# Side chains against a Flavobacterium PLAT domain

A β-sheet that exposes greasy and charged side chains together poses a problem for a binder, which must cover the hydrophobic ones without stranding a charge away from water or a partner. A 77-residue minibinder faced such a surface on a PLAT domain-containing protein from Flavobacterium, whose sequence here may be a single domain. All structures and effects on binding were computed by a prediction model, not measured in a laboratory.

Target sequence: MENEIYLIGKDGKVITLTVTVTTPGIATTEVKLFLSDGTIINKGNSTNGAGLISDRPMDVDTKLDNSTIKIETIILLSKVPESAWENCFDNLEINYYLDGGAENQNIPFKLHNNEKRKSSNGELIRAIKRIDLNRM

Starting binder: MKGYTFLRHEIIYRGNYFYVVFIFEDEKTGKELYYVVVFKRSEDELNDDNGDYRTFKLPNPSTLEEVVKKTIEKVEQ

In silico complex, binder last:
Amino acid sequence: MENEIYLIGKDGKVITLTVTVTTPGIATTEVKLFLSDGTIINKGNSTNGAGLISDRPMDVDTKLDNSTIKIETIILLSKVPESAWENCFDNLEINYYLDGGAENQNIPFKLHNNEKRKSSNGELIRAIKRIDLNRM
Amino acid sequence: MKGYTFLRHEIIYRGNYFYVVFIFEDEKTGKELYYVVVFKRSEDELNDDNGDYRTFKLPNPSTLEEVVKKTIEKVEQ
């Protein structure tokens, strides 16, 4: 799967990420920032079982050219009736909002079908989104 | 998972693995149940996206360290 591209300026604005997960399952989202020099910064994870990341600052735009945000969401369906697990996978919705970059971009990015996988019994879903931050 | 309430999760990086641990409480006894997802870490962490993972349910552990220890024993079996 090819990465999404989010265009940024050089105005000293902070780039922020919001991730929303629509699922009846229990979700955890982890965010990592991969800088152009190879540095990996853990930007933290959701805490409440909904997979929510709210207005999480990545860094100021002047530091982010050619960096990548990796967002990994793990969803556990153990509390969902097993008969619904396939529908939970098929209907999983994750939205990725960015702010602080160039105007008029197609936000939010959405989870695509080739970006999610399920365990053999369908109880666990793994979804991964990669967003490249590039200067206009 | 009738009779259990979700409490929290933890993410643990240890050695060549990372663990996503979902922690539940038995509604009758208050004892914890750990649902552990184990991923093998990749040297290319950015591009690691479809690697194998394993899952375990570990009743009655007393600490996250015991959860990790027991999980390593099962993975290495």

## The sheet and the long loop

With Y35F, the binder was predicted to bind about as well as the starting design. Tyr35, on its third strand, lay against target Leu76 and Glu123 and hydrogen-bonded to the latter. Phenylalanine kept the packing without the bond, while binder Lys57 gained a salt bridge to Glu123. The mutation was not kept.

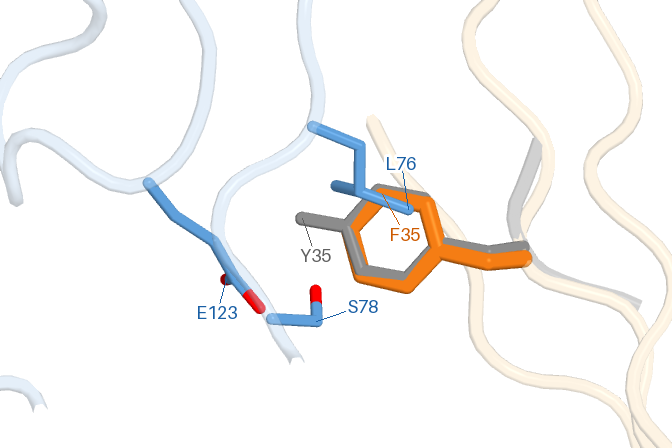
Y35F beside target Leu76, Ser78 and Glu123, with the old side chain gray, the new one orange and target residues blue. Each close-up shows one of several predicted models, with close polar atoms joined by dashes; a bond that most other predictions lack is treated as absent in the text.

The combination Y13F, V20M, E45P and D48A greatly impaired predicted binding. It removed the Tyr13 hydroxyl that bonded to target Glu30 and Lys32, and the Glu45 charge that paired with target Lys32. Proline may also have distorted the long loop after the third strand. The mutant could not be placed reliably on the target, and no single mutation could be blamed.

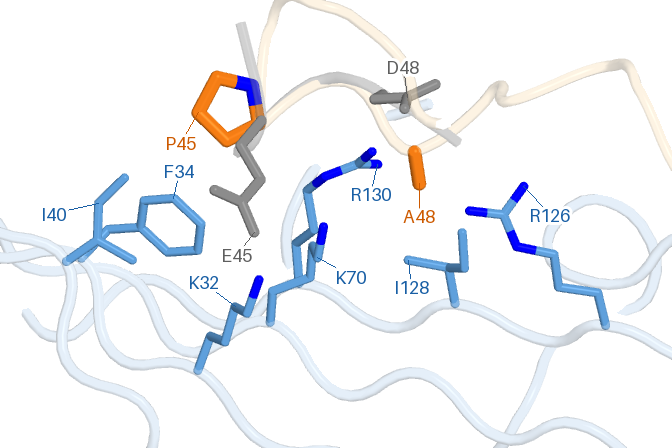
E45P and D48A near target Lys32, Phe34, Lys70 and Arg130.

The modelled grip of the mutant carrying F6S, F22E, L46P and Y53I loosened sharply, and no dependable binding arrangement emerged. All the original side chains had rested on the target, Phe22 across its Ile26, Thr28, Ile74 and Leu76. A carboxylate on that largely hydrophobic patch was plausibly costly, though it was never tested alone.

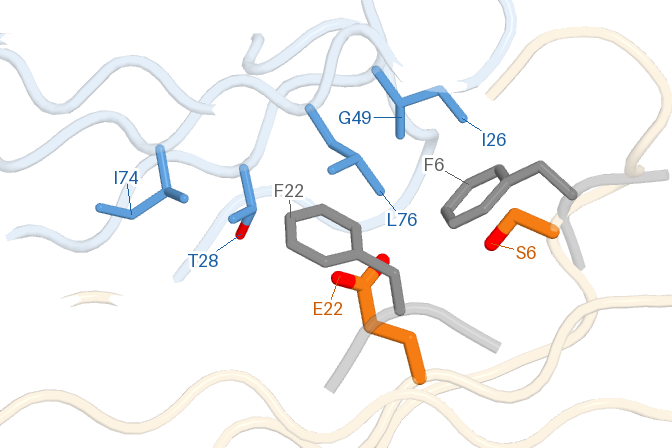
F22E and F6S, laid onto the earlier design's pose, with target Ile26, Thr28, Gly49, Ile74 and Leu76.

## The polar patch facing the first hairpin

Predicted binding under H9R was impaired. On the binder's first strand, His9 hydrogen-bonded to target Thr28 and the Ser46 backbone, and touched Thr47. Arginine kept the backbone bond but lost the Thr28 bond and the Thr47 contact, while binder Phe6 and Tyr13 also shed contacts. The compact ring probably fitted better than a long, flexible cation.

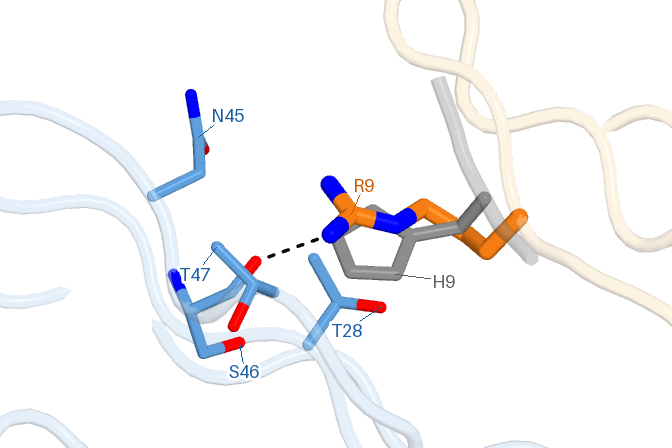
H9R with target Thr28, Asn45, Ser46 and Thr47.

When F18D was introduced, the computed verdict was essentially no change. Phe18, on the binder's second strand, only grazed target Glu72 and Arg126, and aspartate made no lasting contact. Some polar contacts shifted elsewhere, but the ring apparently contributed little. The starting design remained the best so far.

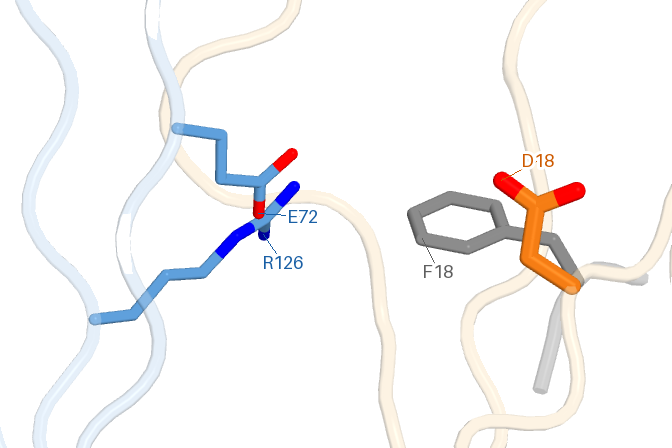
F18D with target Glu72 and Arg126.

With F18K, the binder was predicted to bind better. Lysine formed salt bridges with target Glu30 and Glu72, although binder Tyr53 lost hold of target Ser119. Since replacing the ring with aspartate had been neutral, the gain likely came from giving those acids a positive partner. This mutant became the best design so far, and F18K was carried forward.

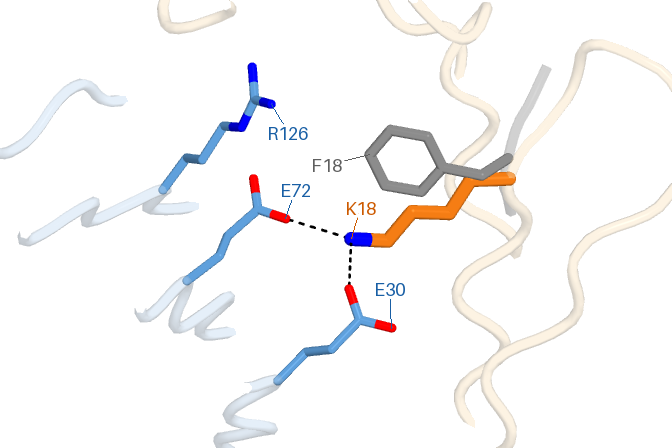
F18K with target Glu30, Glu72 and Arg126.

## The flanks of the interface

K57R hardly moved predicted binding. Lys57, on the binder's fourth strand, only brushed target Glu123, whereas arginine formed a salt bridge with it. An ion pair at the rim may have gained little over contact with water. Lysine stayed.

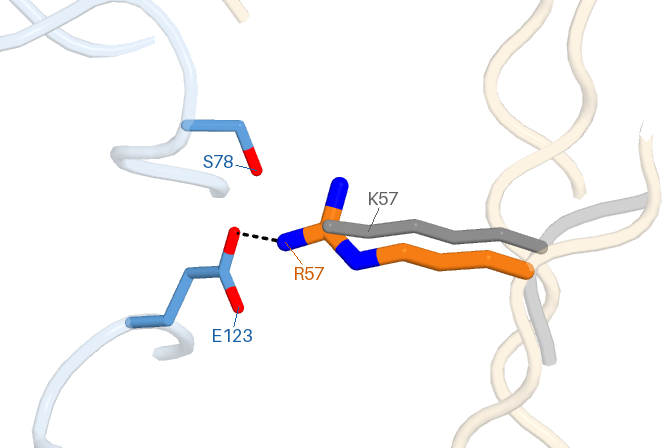
K57R with target Ser78 and Glu123.

The modelled grip of the E45F mutant loosened. In the binder's long loop, phenylalanine kept the contact with target Phe34 and the backbone bond to Lys70, and reached Ile40, but gave up the salt bridge to Lys32. Binder Asp48 also lost its backbone bond to Lys70. Added packing seemingly could not repay the lost charge pair.

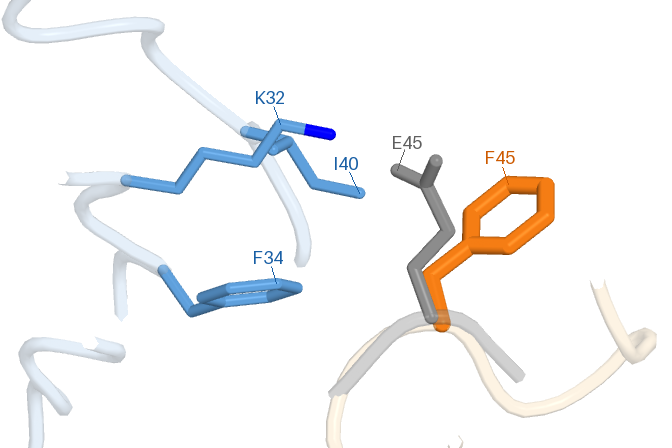
E45F with target Lys32, Phe34 and Ile40.

Computed binding under F6N was impaired. The ring of Phe6, on the binder's first strand, spanned target Ile26 and Gly49, while asparagine reached only Ile26. Glycine leaves backbone open for a flat ring to lie on, and a small amide probably covered that surface poorly.

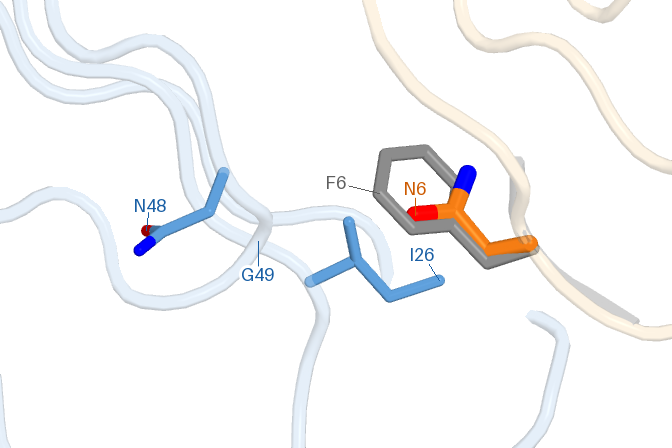
F6N with target Ile26, Asn48 and Gly49.

When I11M, E45F, D49S and K57R were introduced together, the predicted verdict was severe impairment. Met11 lost isoleucine's contact with target Asn45, and the binder's loop lost its salt bridges to target Lys32 and Arg130, while Arg57 again paired with target Glu123. Alone, E45F had hurt less and K57R had been neutral, suggesting a further cost from I11M, D49S or the combination.

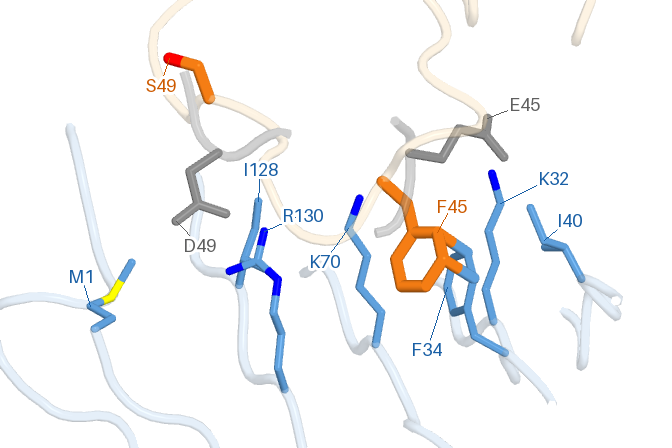
E45F and D49S with target Lys32, Phe34, Lys70 and Arg130.

With Y35F, now alongside Lys18, the binder was again expected to bind about equally well. The ring stayed against target Leu76 and Glu123. This time no new salt bridge accompanied the lost hydrogen bond, which strengthened the case that the hydroxyl was dispensable. Tyrosine was retained.

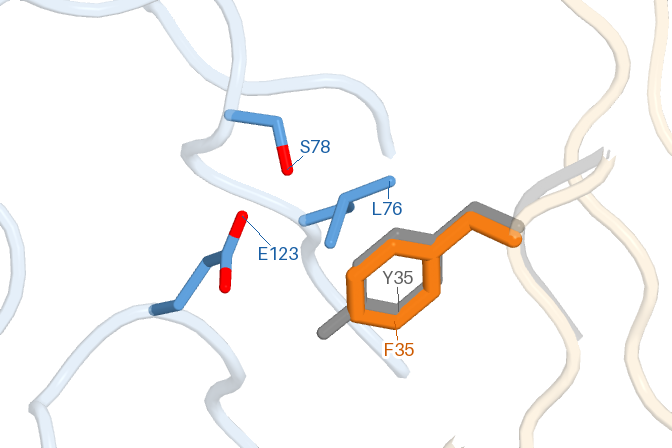
Y35F with target Leu76, Ser78 and Glu123.

F24M weakened predicted binding. Phe24, on the binder's second strand, lay against target Ile26, Leu76 and Lys79, and methionine no longer reached the lysine. Hydrophobicity alone seemed insufficient here, and the ring's breadth and rigidity probably mattered.

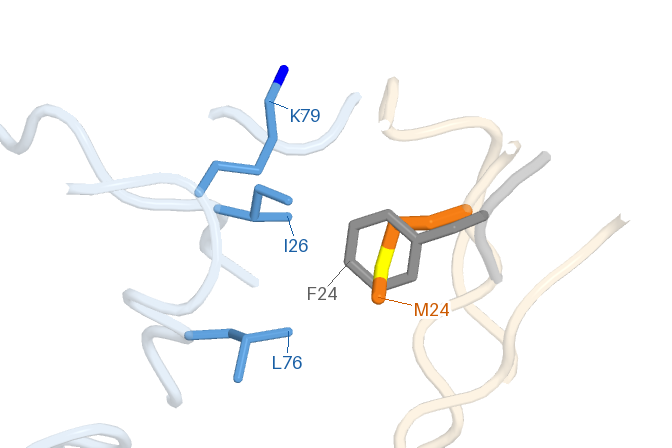
F24M with target Ile26, Leu76 and Lys79.

The computed grip of the mutant combining Y13R, Y35M, E45A and D49E loosened greatly. Binder Arg13 paired with target Glu30 but brought a positive charge near Lys32, where tyrosine had hydrogen-bonded to both. Ala45 could not pair with target Lys32, Met35 lost target Glu123, and Glu49 lacked aspartate's bridge to target Arg130. The share owed to each mutation remained unknown.

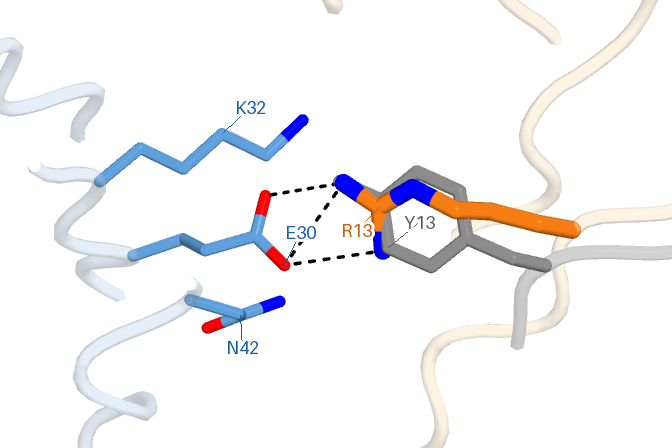
Y13R with target Glu30, Lys32 and Asn42.

## The long loop and the fourth strand

Predicted binding under N47Y was about the same. Binder Asn47 had scarcely met target Arg130, whereas tyrosine lay against it and hydrogen-bonded to target Asn3. Neighbouring loop residues gained contacts too, so the contacts did not explain the flat result. The mutation was left behind.

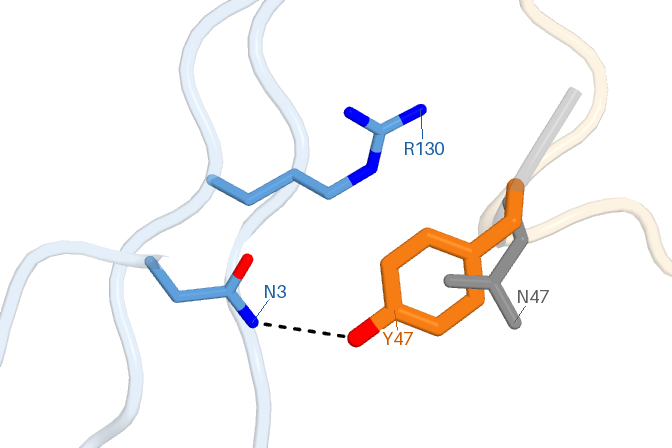
N47Y with target Asn3 and Arg130.

When G51A was introduced, the computed verdict was improvement. Alanine, like glycine, only skimmed target Arg126, so direct contact offered no explanation. Nearby, binder Leu46 settled against target Lys70 and Arg130, and binder Asp48 exchanged its backbone bond to Lys70 for a salt bridge. Alanine restricts backbone freedom and may have steadied the loop. G51A joined F18K in the best design so far.

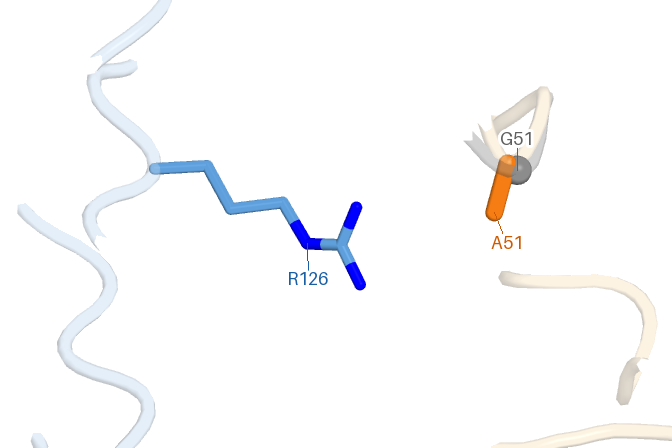
G51A with target Arg126.

With N16K, Y19L, D49E and K57Y together, the binder was predicted to bind better. Positions 16 and 19 had no lasting target contact before or after. Glu49 kept aspartate's backbone bond to target Arg126 and its bridge to Arg130, and also touched the target's Met1. Tyr57 hydrogen-bonded to target Ser78 and Glu123, where lysine had held nothing steadily, while binder Tyr35 lost its bond to Glu123. None could be credited alone, and D49E had also appeared in a much poorer mutant. All four were kept.

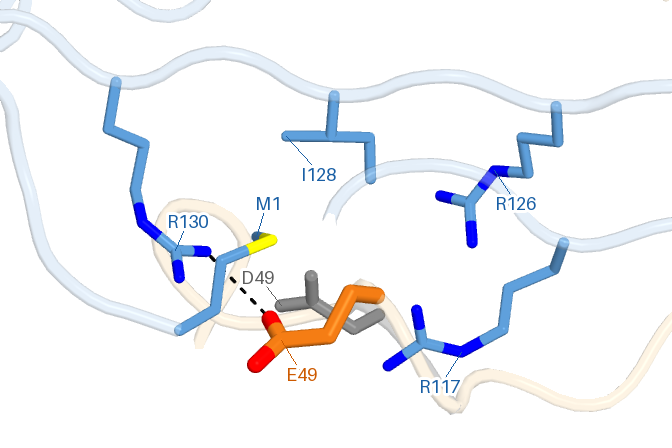
D49E with target Met1, Arg117, Arg126, Ile128 and Arg130.

## The whole interface

The best design overall carried N16K, F18K, Y19L, D49E, G51A and K57Y. It was predicted to bind far better than the start, with a confidently modelled interface.

Final binder: MKGYTFLRHEIIYRGKYKLVVFIFEDEKTGKELYYVVVFKRSEDELNDENADYRTFYLPNPSTLEEVVKKTIEKVEQ

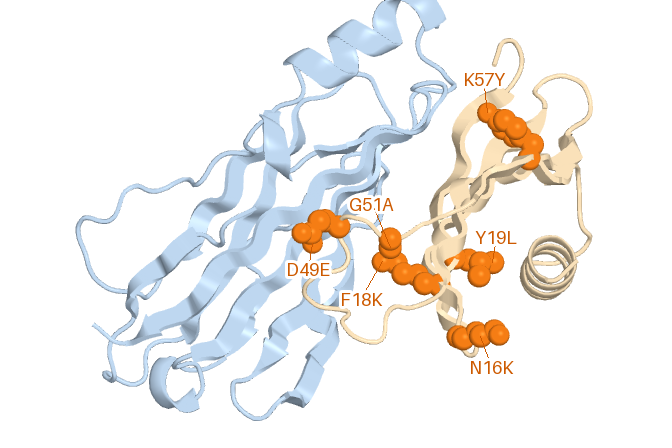
The final complex, with the target pale blue, the binder pale orange and side chains that differ from the start as orange spheres.

The predictions favored aromatic rings at binder positions 6 and 24, flanking Phe22 over the target's hydrophobic patch of Ile26, Ile74 and Leu76. Either tyrosine or phenylalanine served at 35. Over the polar patch, they favored histidine at 9 and lysine at 18, the latter reaching target Glu30 and Glu72. Binder Tyr13 appeared to suit the opposite charges of target Glu30 and Lys32, though it, like Phe22, was only changed alongside other residues.

In the long loop, the favored design had an acid at 45 facing target Lys32 and alanine at 51. Leucine at 46 and an acid at 49 facing target Arg130 were supported only by combined mutations, as was tyrosine at 57 on the fourth strand. The predictions argued against replacing the rings at 6 or 24 with smaller or more flexible side chains, placing arginine at 9, or trading the charge at 45 for hydrophobic bulk.